Shaping a small helical binder to the surface of CheW

The bacterial chemotaxis protein CheW offers a binder a chemically mixed site. Leucines, valines and prolines lie across its strands and loops, interspersed with polar side chains, exposed backbone and an acidic residue. A binder has to cover the nonpolar parts closely without stranding polar groups away from water or a partner.

The target sequence: MKRETQFCTFRVGEHLCGIAVLDVREILMQRELTPVPLAPPSVKGLMNLRGGVVPAIDLRMRLGQPQHDDGEATHVIVRTDDETTSLMVDAVEDVITVTDDSFEAPPQSLTGLERDCITGVHKLDGRLLLILDARRIVQPEES

The starting binder, 65 residues long: QEDQEELFELLKELEKLDPKDKEKARKIKEKLFKIIRKLFPKNSFVYKILIKALQKAFDKIFKNQ

Predicted starting complex, target first:
């Protein structure tokens, strides 16, 4: 039988993205962020989450997408190598289940995106689901 | 914990800092780096981001004059 995987999905700009549900700890609405001067542009600040210090990463900026100043960001809290990070996204969508049969390498037509975070895609009805790796998202950006 | 609260308070002080006030900048830098080293493992994402970003910020304050 083919392996099924569940993804927490969310919109970043015009793209539908997903993180493995097993990596997601919770979803939070607007949180106060404390900025860090001269941090990478995608690092919007730090938040206090139950006494822990959690960096918040703007996925539009991390993926090289145009900024959008309307609406409040949603925080998808993920765990990577015993470290907690917030991914700021435009809107959370459904959890979806896909099988390995529909997994493909990222197409070269994804120009204009920072592809280092994208491990693959799944074709859905008229859309692509971009699979993100939280570990790659938190790697330092080259200058 | 008190250390986490101190980190956030120091970052807010830095946000309001007049970059011409070099003595206050020095005091904030010393406290910030001390608390960051205490709170985070050196291999963590948050440690690397904070150290690199704040070093650049304070270097800019102290070298451009």
């Amino acid at each position: 039988m083919k392996r099924e995987t569940q993804f927490c999905t969310f919109r970043v700009g015009e793209h539908l993205c997903g993180i493995a549900v097993l990596d997601v700890r919770e979803i939070l609405m607007q949180r106060e962020l404390t900025p860090v001067p001269l941090a990478p542009p995608s690092v919007k600040g730090l938040m206090n989450l139950r006494g822990g210090v959690v960096p918040a990463i703007d996925l539009r900026m991390r993926l090289g997408q145009p900024q959008h100043d309307d609406g409040e960001a949603t925080h998808v809290i993920v765990r990577t190598d015993d470290e907690t990070t917030s991914l700021m996204v435009d809107a959370v969508e459904d959890v979806i289940t896909v099988t390995d049969d529909s997994f493909e390498a990222p197409p070269q037509s994804l120009t204009g995106l920072e592809r280092d975070c994208i491990t693959g895609v799944h074709k859905l009805d008229g859309r692509l689901l971009l699979i993100l790796d939280a570990r790659r998202i938190v790697q330092p950006e080259e200058s | 914990q008190e250390d986490q609260e101190e980190l956030f308070e120091l970052l807010k002080e830095l946000e309001k800092l007049d970059p011409k006030d070099k003595e206050k900048a020095r005091k904030i830098k010393e406290k910030l780096f001390k608390i960051i080293r205490k709170l985070f493992p050196k291999n963590s994402f948050v440690y690397k981001i904070l150290i690199k970003a704040l070093q650049k910020a304070f270097d800019k304050i102290f070298k451009n004059q």

All structures and outcomes here are computed, and every statement about binding rests on a predicted interface, with nothing measured.

The binder's first helix lays Q4, L7, F8, L11 and L14 along a stretch of the target that includes V53, L46, T34 and P37. Its third helix runs from F45, beside target E83, to A57, beside target L38. Each candidate alters the template, meaning the best design so far, and is compared with it. Changes always refer to binder residues.

With L7->Y, the modelled interface deteriorates sharply. L7, in the first helix, rests against target V53, whereas the tyrosine version yields no reliable placement of the binder. A larger ring with a polar tip may fit poorly here, but there are no trustworthy new contacts to confirm that.

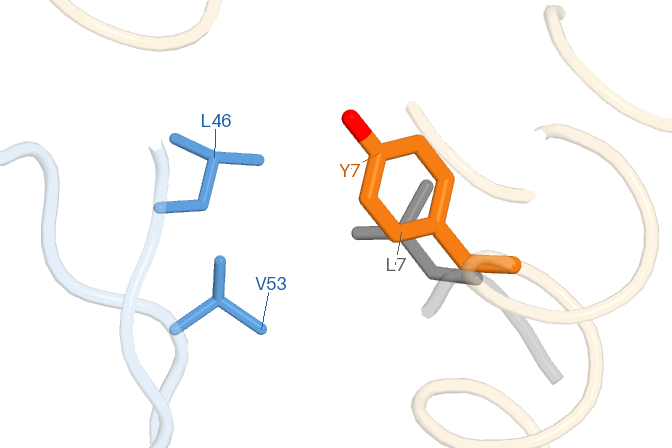
L7->Y near target L46 and V53, with the old side chain gray, the new one orange and target residues blue. Throughout, dashed lines are the polar contacts of just the one model drawn; the description keeps to bonds found in a majority of the models.

The combination F8->Y, S44->D and F45->M is predicted to weaken binding. F8 spans target T34, L46, M47, N48 and V53, but tyrosine keeps only T34 and L46. In the binder's loop, D44 puts a negative charge near target E83, which serine only grazed. M45 retains target P55 and V138 but loses I57. Charge repulsion and reduced coverage are both plausible causes, and this candidate cannot separate them.

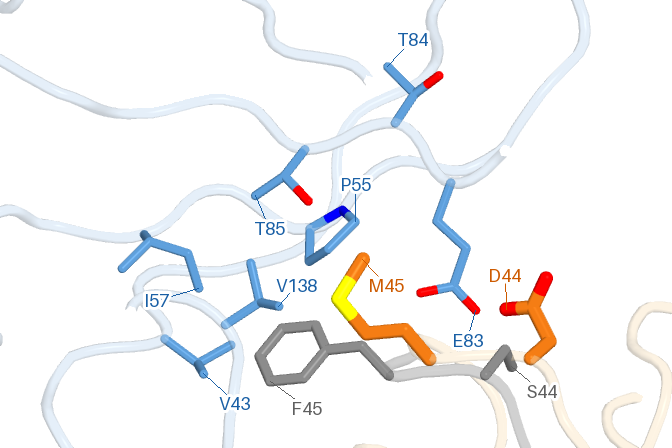
F45->M and S44->D among target P55, I57, E83 and V138.

F40->M leaves computed binding essentially unchanged. This loop residue leans on target V53, and methionine does the same, suggesting that a flexible nonpolar chain serves as well as a ring. The template keeps F40.

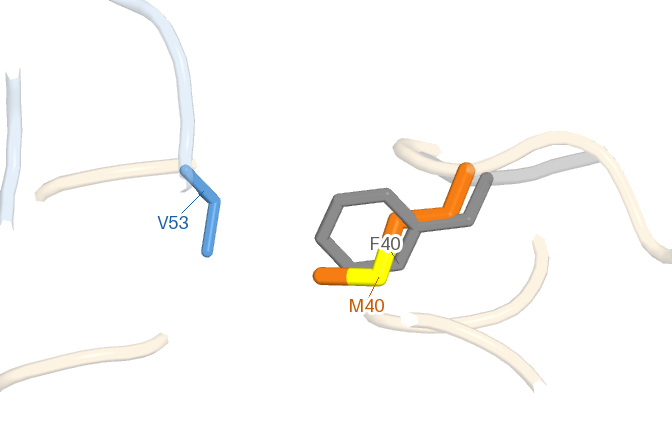
F40->M beside target V53.

F8->N is computed to be strongly unfavorable. Asparagine makes a hydrogen bond to target T34 but gives up the ring's broad contact with L46, M47, N48 and V53, and some third-helix contacts disappear too. A hydrogen bond, which must compete with water, is probably poor compensation for uncovering this patch.

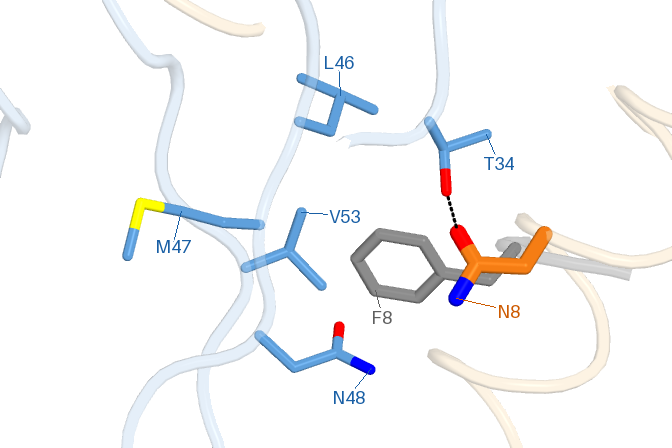
F8->N among target T34, L46, M47, N48 and V53.

When F40->W, F45->Y and V46->H are made together, computed binding goes down. W40 still touches target V53, and Y45 adds target T85 to the phenylalanine's contacts. H46 trades the valine's backbone hydrogen bond to target E83 for a bond to the backbone of target V53 and contact with P55. These contacts do not explain the decline, and no single change can be blamed.

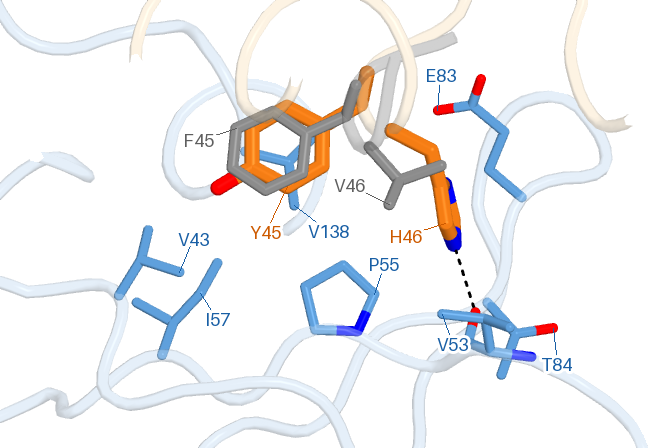
F45->Y and V46->H near target V53, P55, I57, E83 and V138.

F45->I is predicted to make little difference. At the start of the third helix, isoleucine loses the ring's contacts with target P55 and I57, but keeps V138 and the backbone hydrogen bond to E83, which it also lies against. An aromatic ring seems dispensable here, although the template stays as it is.

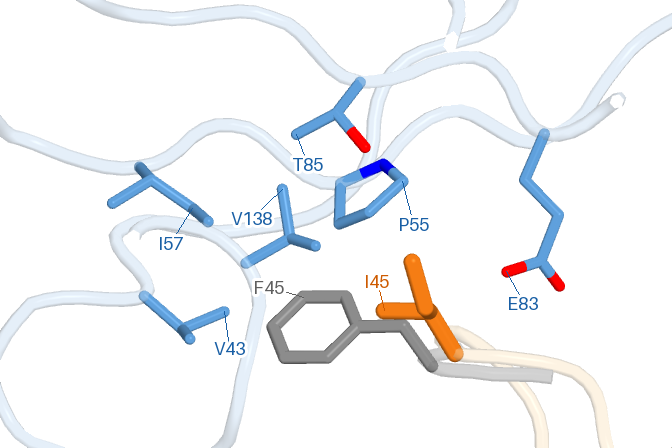
F45->I near target P55, I57, E83 and V138.

The modelled interface holds roughly steady under L7->V, F8->L and L14->Y. V7 lets go of target V53 and only brushes L46. L8 covers less than phenylalanine but still meets target L46 and N48, while Y14 takes over the leucine's contact with target P37. Set beside the asparagine result, this suggests that nonpolar character matters more at position 8 than the ring itself, though the accompanying changes could mask a cost. None is kept.

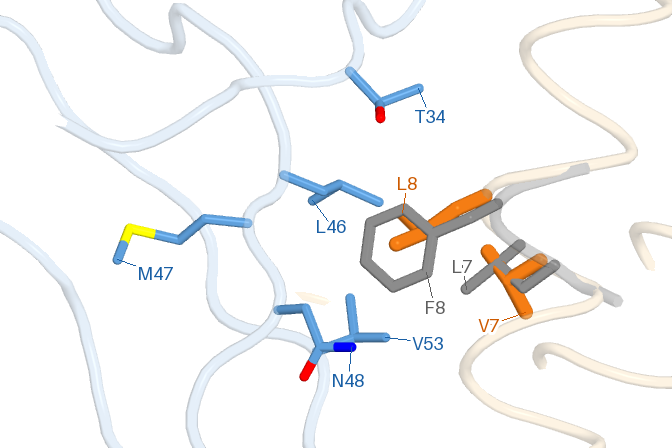
F8->L and L7->V near target T34, L46, M47, N48 and V53.

Combining Q4->I, K12->F and I49->T leaves predicted binding about where it was. I4 replaces the glutamine's hydrogen bond to the backbone of target G51 with nonpolar contact at G51, and still meets V53. F12 finds no lasting partner where lysine skimmed target T34. In the third helix, T49 keeps target V43 but loses P40. The changes may each be neutral or may offset one another, and the template does not take them up.

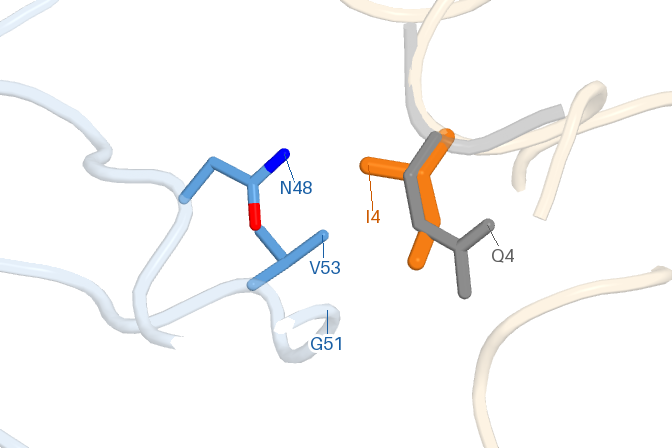
Q4->I beside target N48, G51 and V53.

L7->E, F45->R and L54->A together are predicted to weaken binding greatly. E7 abandons target V53, and A54 no longer reaches target V36 and P37. R45 leaves target P55 and I57 and forms hydrogen bonds with T80, T85 and the backbone of E83. The binder also shifts, with Q4 losing its bond to target G51 and F8 slipping off target M47 and N48. A charge facing a nonpolar surface at position 7 is one possible cause, but it is not tested alone.

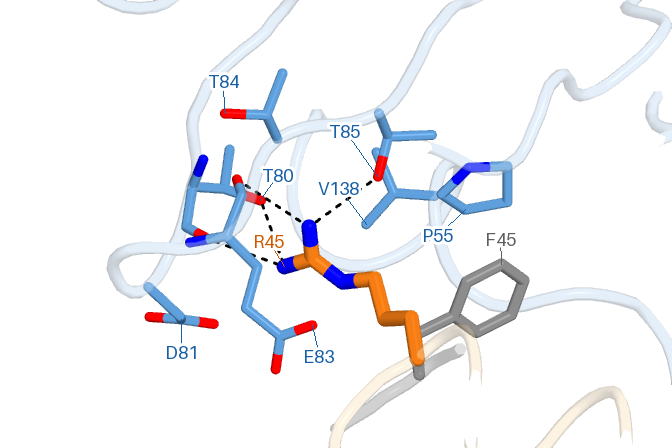
F45->R near target T80, E83, T85 and V138.

For L11->W, computed binding falls steeply. Leucine, in the first helix, touches target T34. Tryptophan extends to V36 and P37 as well and forms a hydrogen bond with the backbone of P35. Meanwhile, binder L14 loses target P37, L54 loses target V36 and I49 loses target P40. The bulky ring appears to win its contacts by displacing its neighbors, so a change has to be judged across the whole interface.

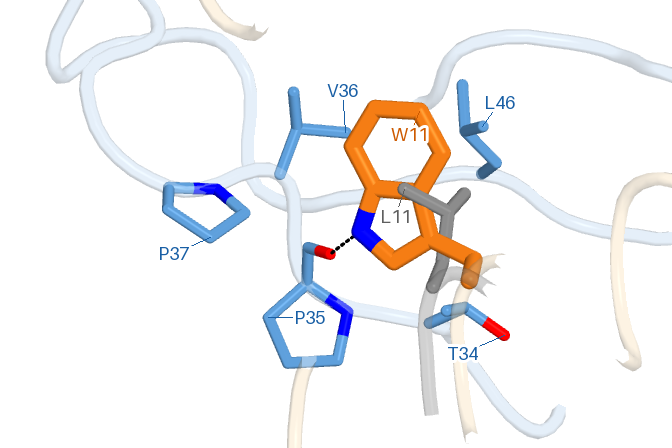
L11->W among target T34, P35, V36 and P37.

With F45->K, K52->N and L54->A, the modelled interface improves. K45 gives up target P55 and I57 but keeps the backbone bond to E83, adds a salt bridge to that residue and a hydrogen bond to T85, and lies along V138 and P140. Binder I49 picks up target P55 and P140. Position 52 has no persistent target contact before or after, and A54 loses the leucine's hold on target V36 and P37. L7 and F8 also shed contacts.

Lysine suits this spot chemically, with a hydrocarbon stem for the nonpolar residues and a positive tip for the glutamate, a pairing that arginine did not show. It is the likeliest contributor, though the gain belongs to the three changes as a set. All are carried into the new template.

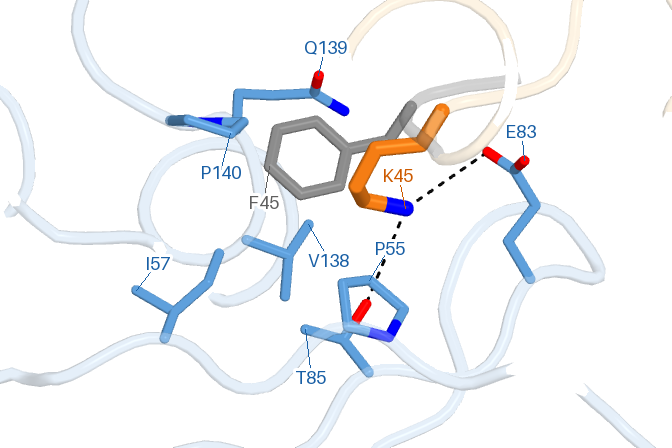
F45->K near target E83, T85, V138 and P140.

K48->R has no appreciable effect on computed binding. This third-helix lysine has no regular partner on the target, and arginine reaches target Q139 with a hydrogen bond. Such a bond, presumably exposed to water, may be worth little. K48 stays.

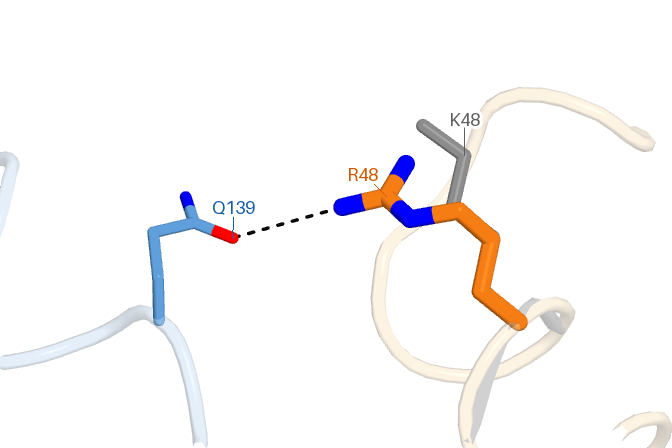
K48->R beside target Q139.

Q4->I, now on its own, is predicted to strengthen binding. The hydrogen bond to the backbone of target G51 goes, and isoleucine nestles against target N48, G51 and V53. Nearby, binder F8 regains target M47 and N48. A branched nonpolar side chain seems to seat this end of the first helix better. Its earlier appearance brought no net gain, but both the template and the accompanying changes were different. I4 joins the template.

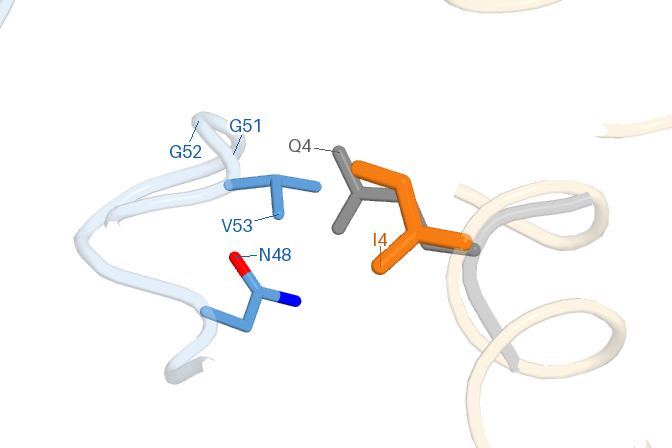
Q4->I beside target N48, G51, G52 and V53.

After I49->F, the modelled interface deteriorates markedly. Isoleucine sits among target V43, P55 and P140. The ring keeps V43 but trades the other two for V36, A39 and P40, and binder K45 loses its salt bridge with target E83. Since the smaller threonine was tolerated in combination, excess bulk that unsettles the third helix is a reasonable explanation.

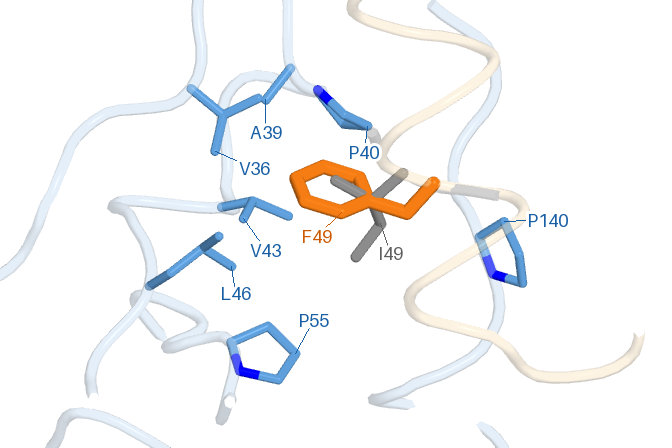
I49->F among target V36, A39, P40, V43, P55 and P140.

Computed binding neither rises nor falls noticeably with E15->D. This first-helix residue keeps its charge, and its contact moves from target P35 to P37. Neither proline offers a charged partner, which may be why the acid's length matters little. E15 is retained.

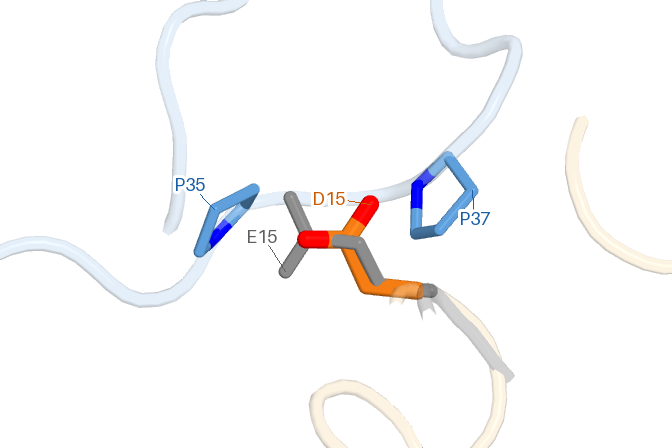
E15->D near target P35 and P37.

A53->G is computed to be unfavorable. The methyl group of this third-helix alanine fits against target A39, whereas glycine makes only glancing contact with target P37 and L38. Binder I4 also loses target N48. Removing the methyl probably leaves a small gap, and glycine tends to loosen a helix.

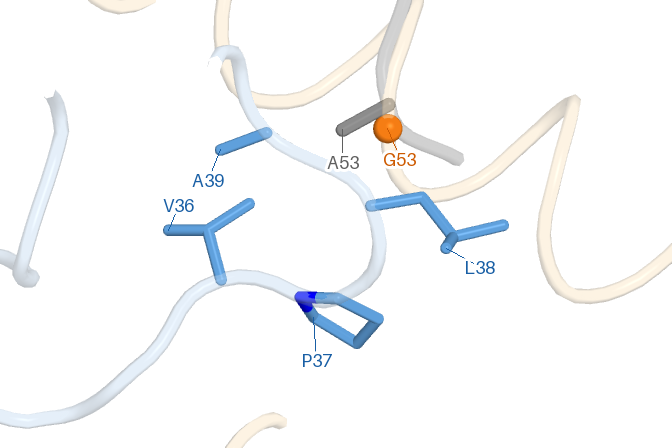
A53->G near target P37, L38 and A39.

A53->E is predicted to weaken binding severely. In place of the alanine's contact with target A39, there is no dependable bound arrangement to inspect. A longer, charged side chain would face a nonpolar loop, so crowding and the cost of shedding water are both plausible. Together with the glycine result, this points to a spot suited to a small nonpolar group.

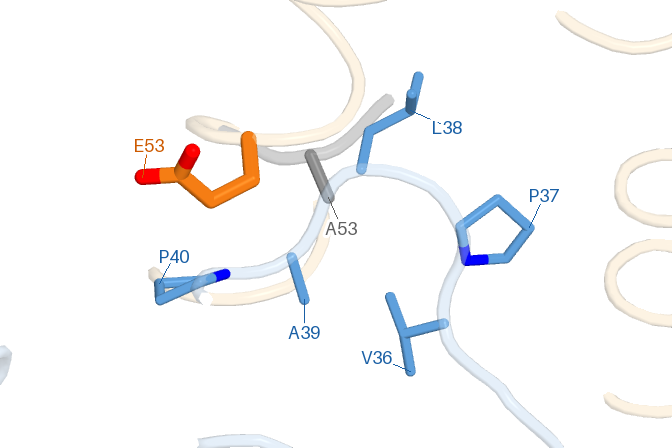
A53->E near target V36, P37, L38, A39 and P40.

The best design overall carries Q4->I, F45->K, K52->N and L54->A. It is predicted to bind better than the starting binder, and its interface is modelled with confidence.

Its sequence: QEDIEELFELLKELEKLDPKDKEKARKIKEKLFKIIRKLFPKNSKVYKILINAAQKAFDKIFKNQ

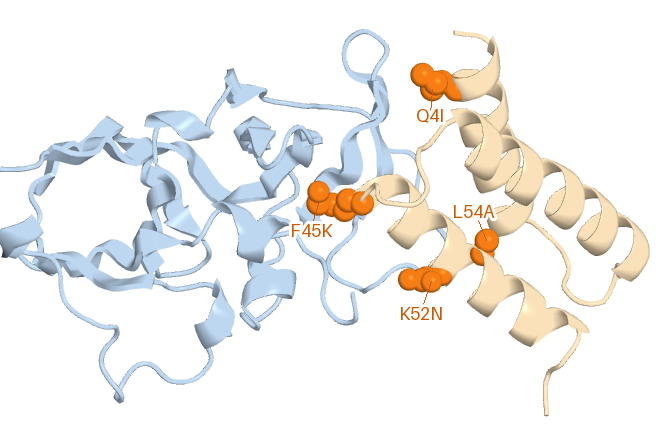
The whole final complex, with the target pale blue, the binder pale orange and side chains that differ from the start shown as orange spheres.

For this target, the predictions favor close nonpolar coverage with a well-placed charge. On the binder's first helix, they favor isoleucine at position 4, against target N48, G51 and V53, and a large nonpolar residue at position 8, over target L46 and its neighbors. Phenylalanine gives the broadest coverage there, with leucine tolerated in combination. Leucine serves at positions 7 and 11, and loop position 40 accepts phenylalanine or methionine against target V53.

On the third helix, the favored design has lysine at position 45, pairing with target E83 while lying along V138 and P140, although its benefit is seen only alongside other changes. Position 49 suits a moderate, branched side chain near target V43 and P55, and position 53 suits alanine against target A39. Binder L50 covers target V36 and L46 but is never varied.

The predictions argue against the bulky aromatics tried at positions 7, 11 and 49, a small polar residue at 8, and glycine or glutamate at 53. Acids at 7 and 44 are also suspect, on the weaker evidence of combined changes. An added hydrogen bond or contact is not enough to raise computed binding, especially when it costs neighboring residues their fit.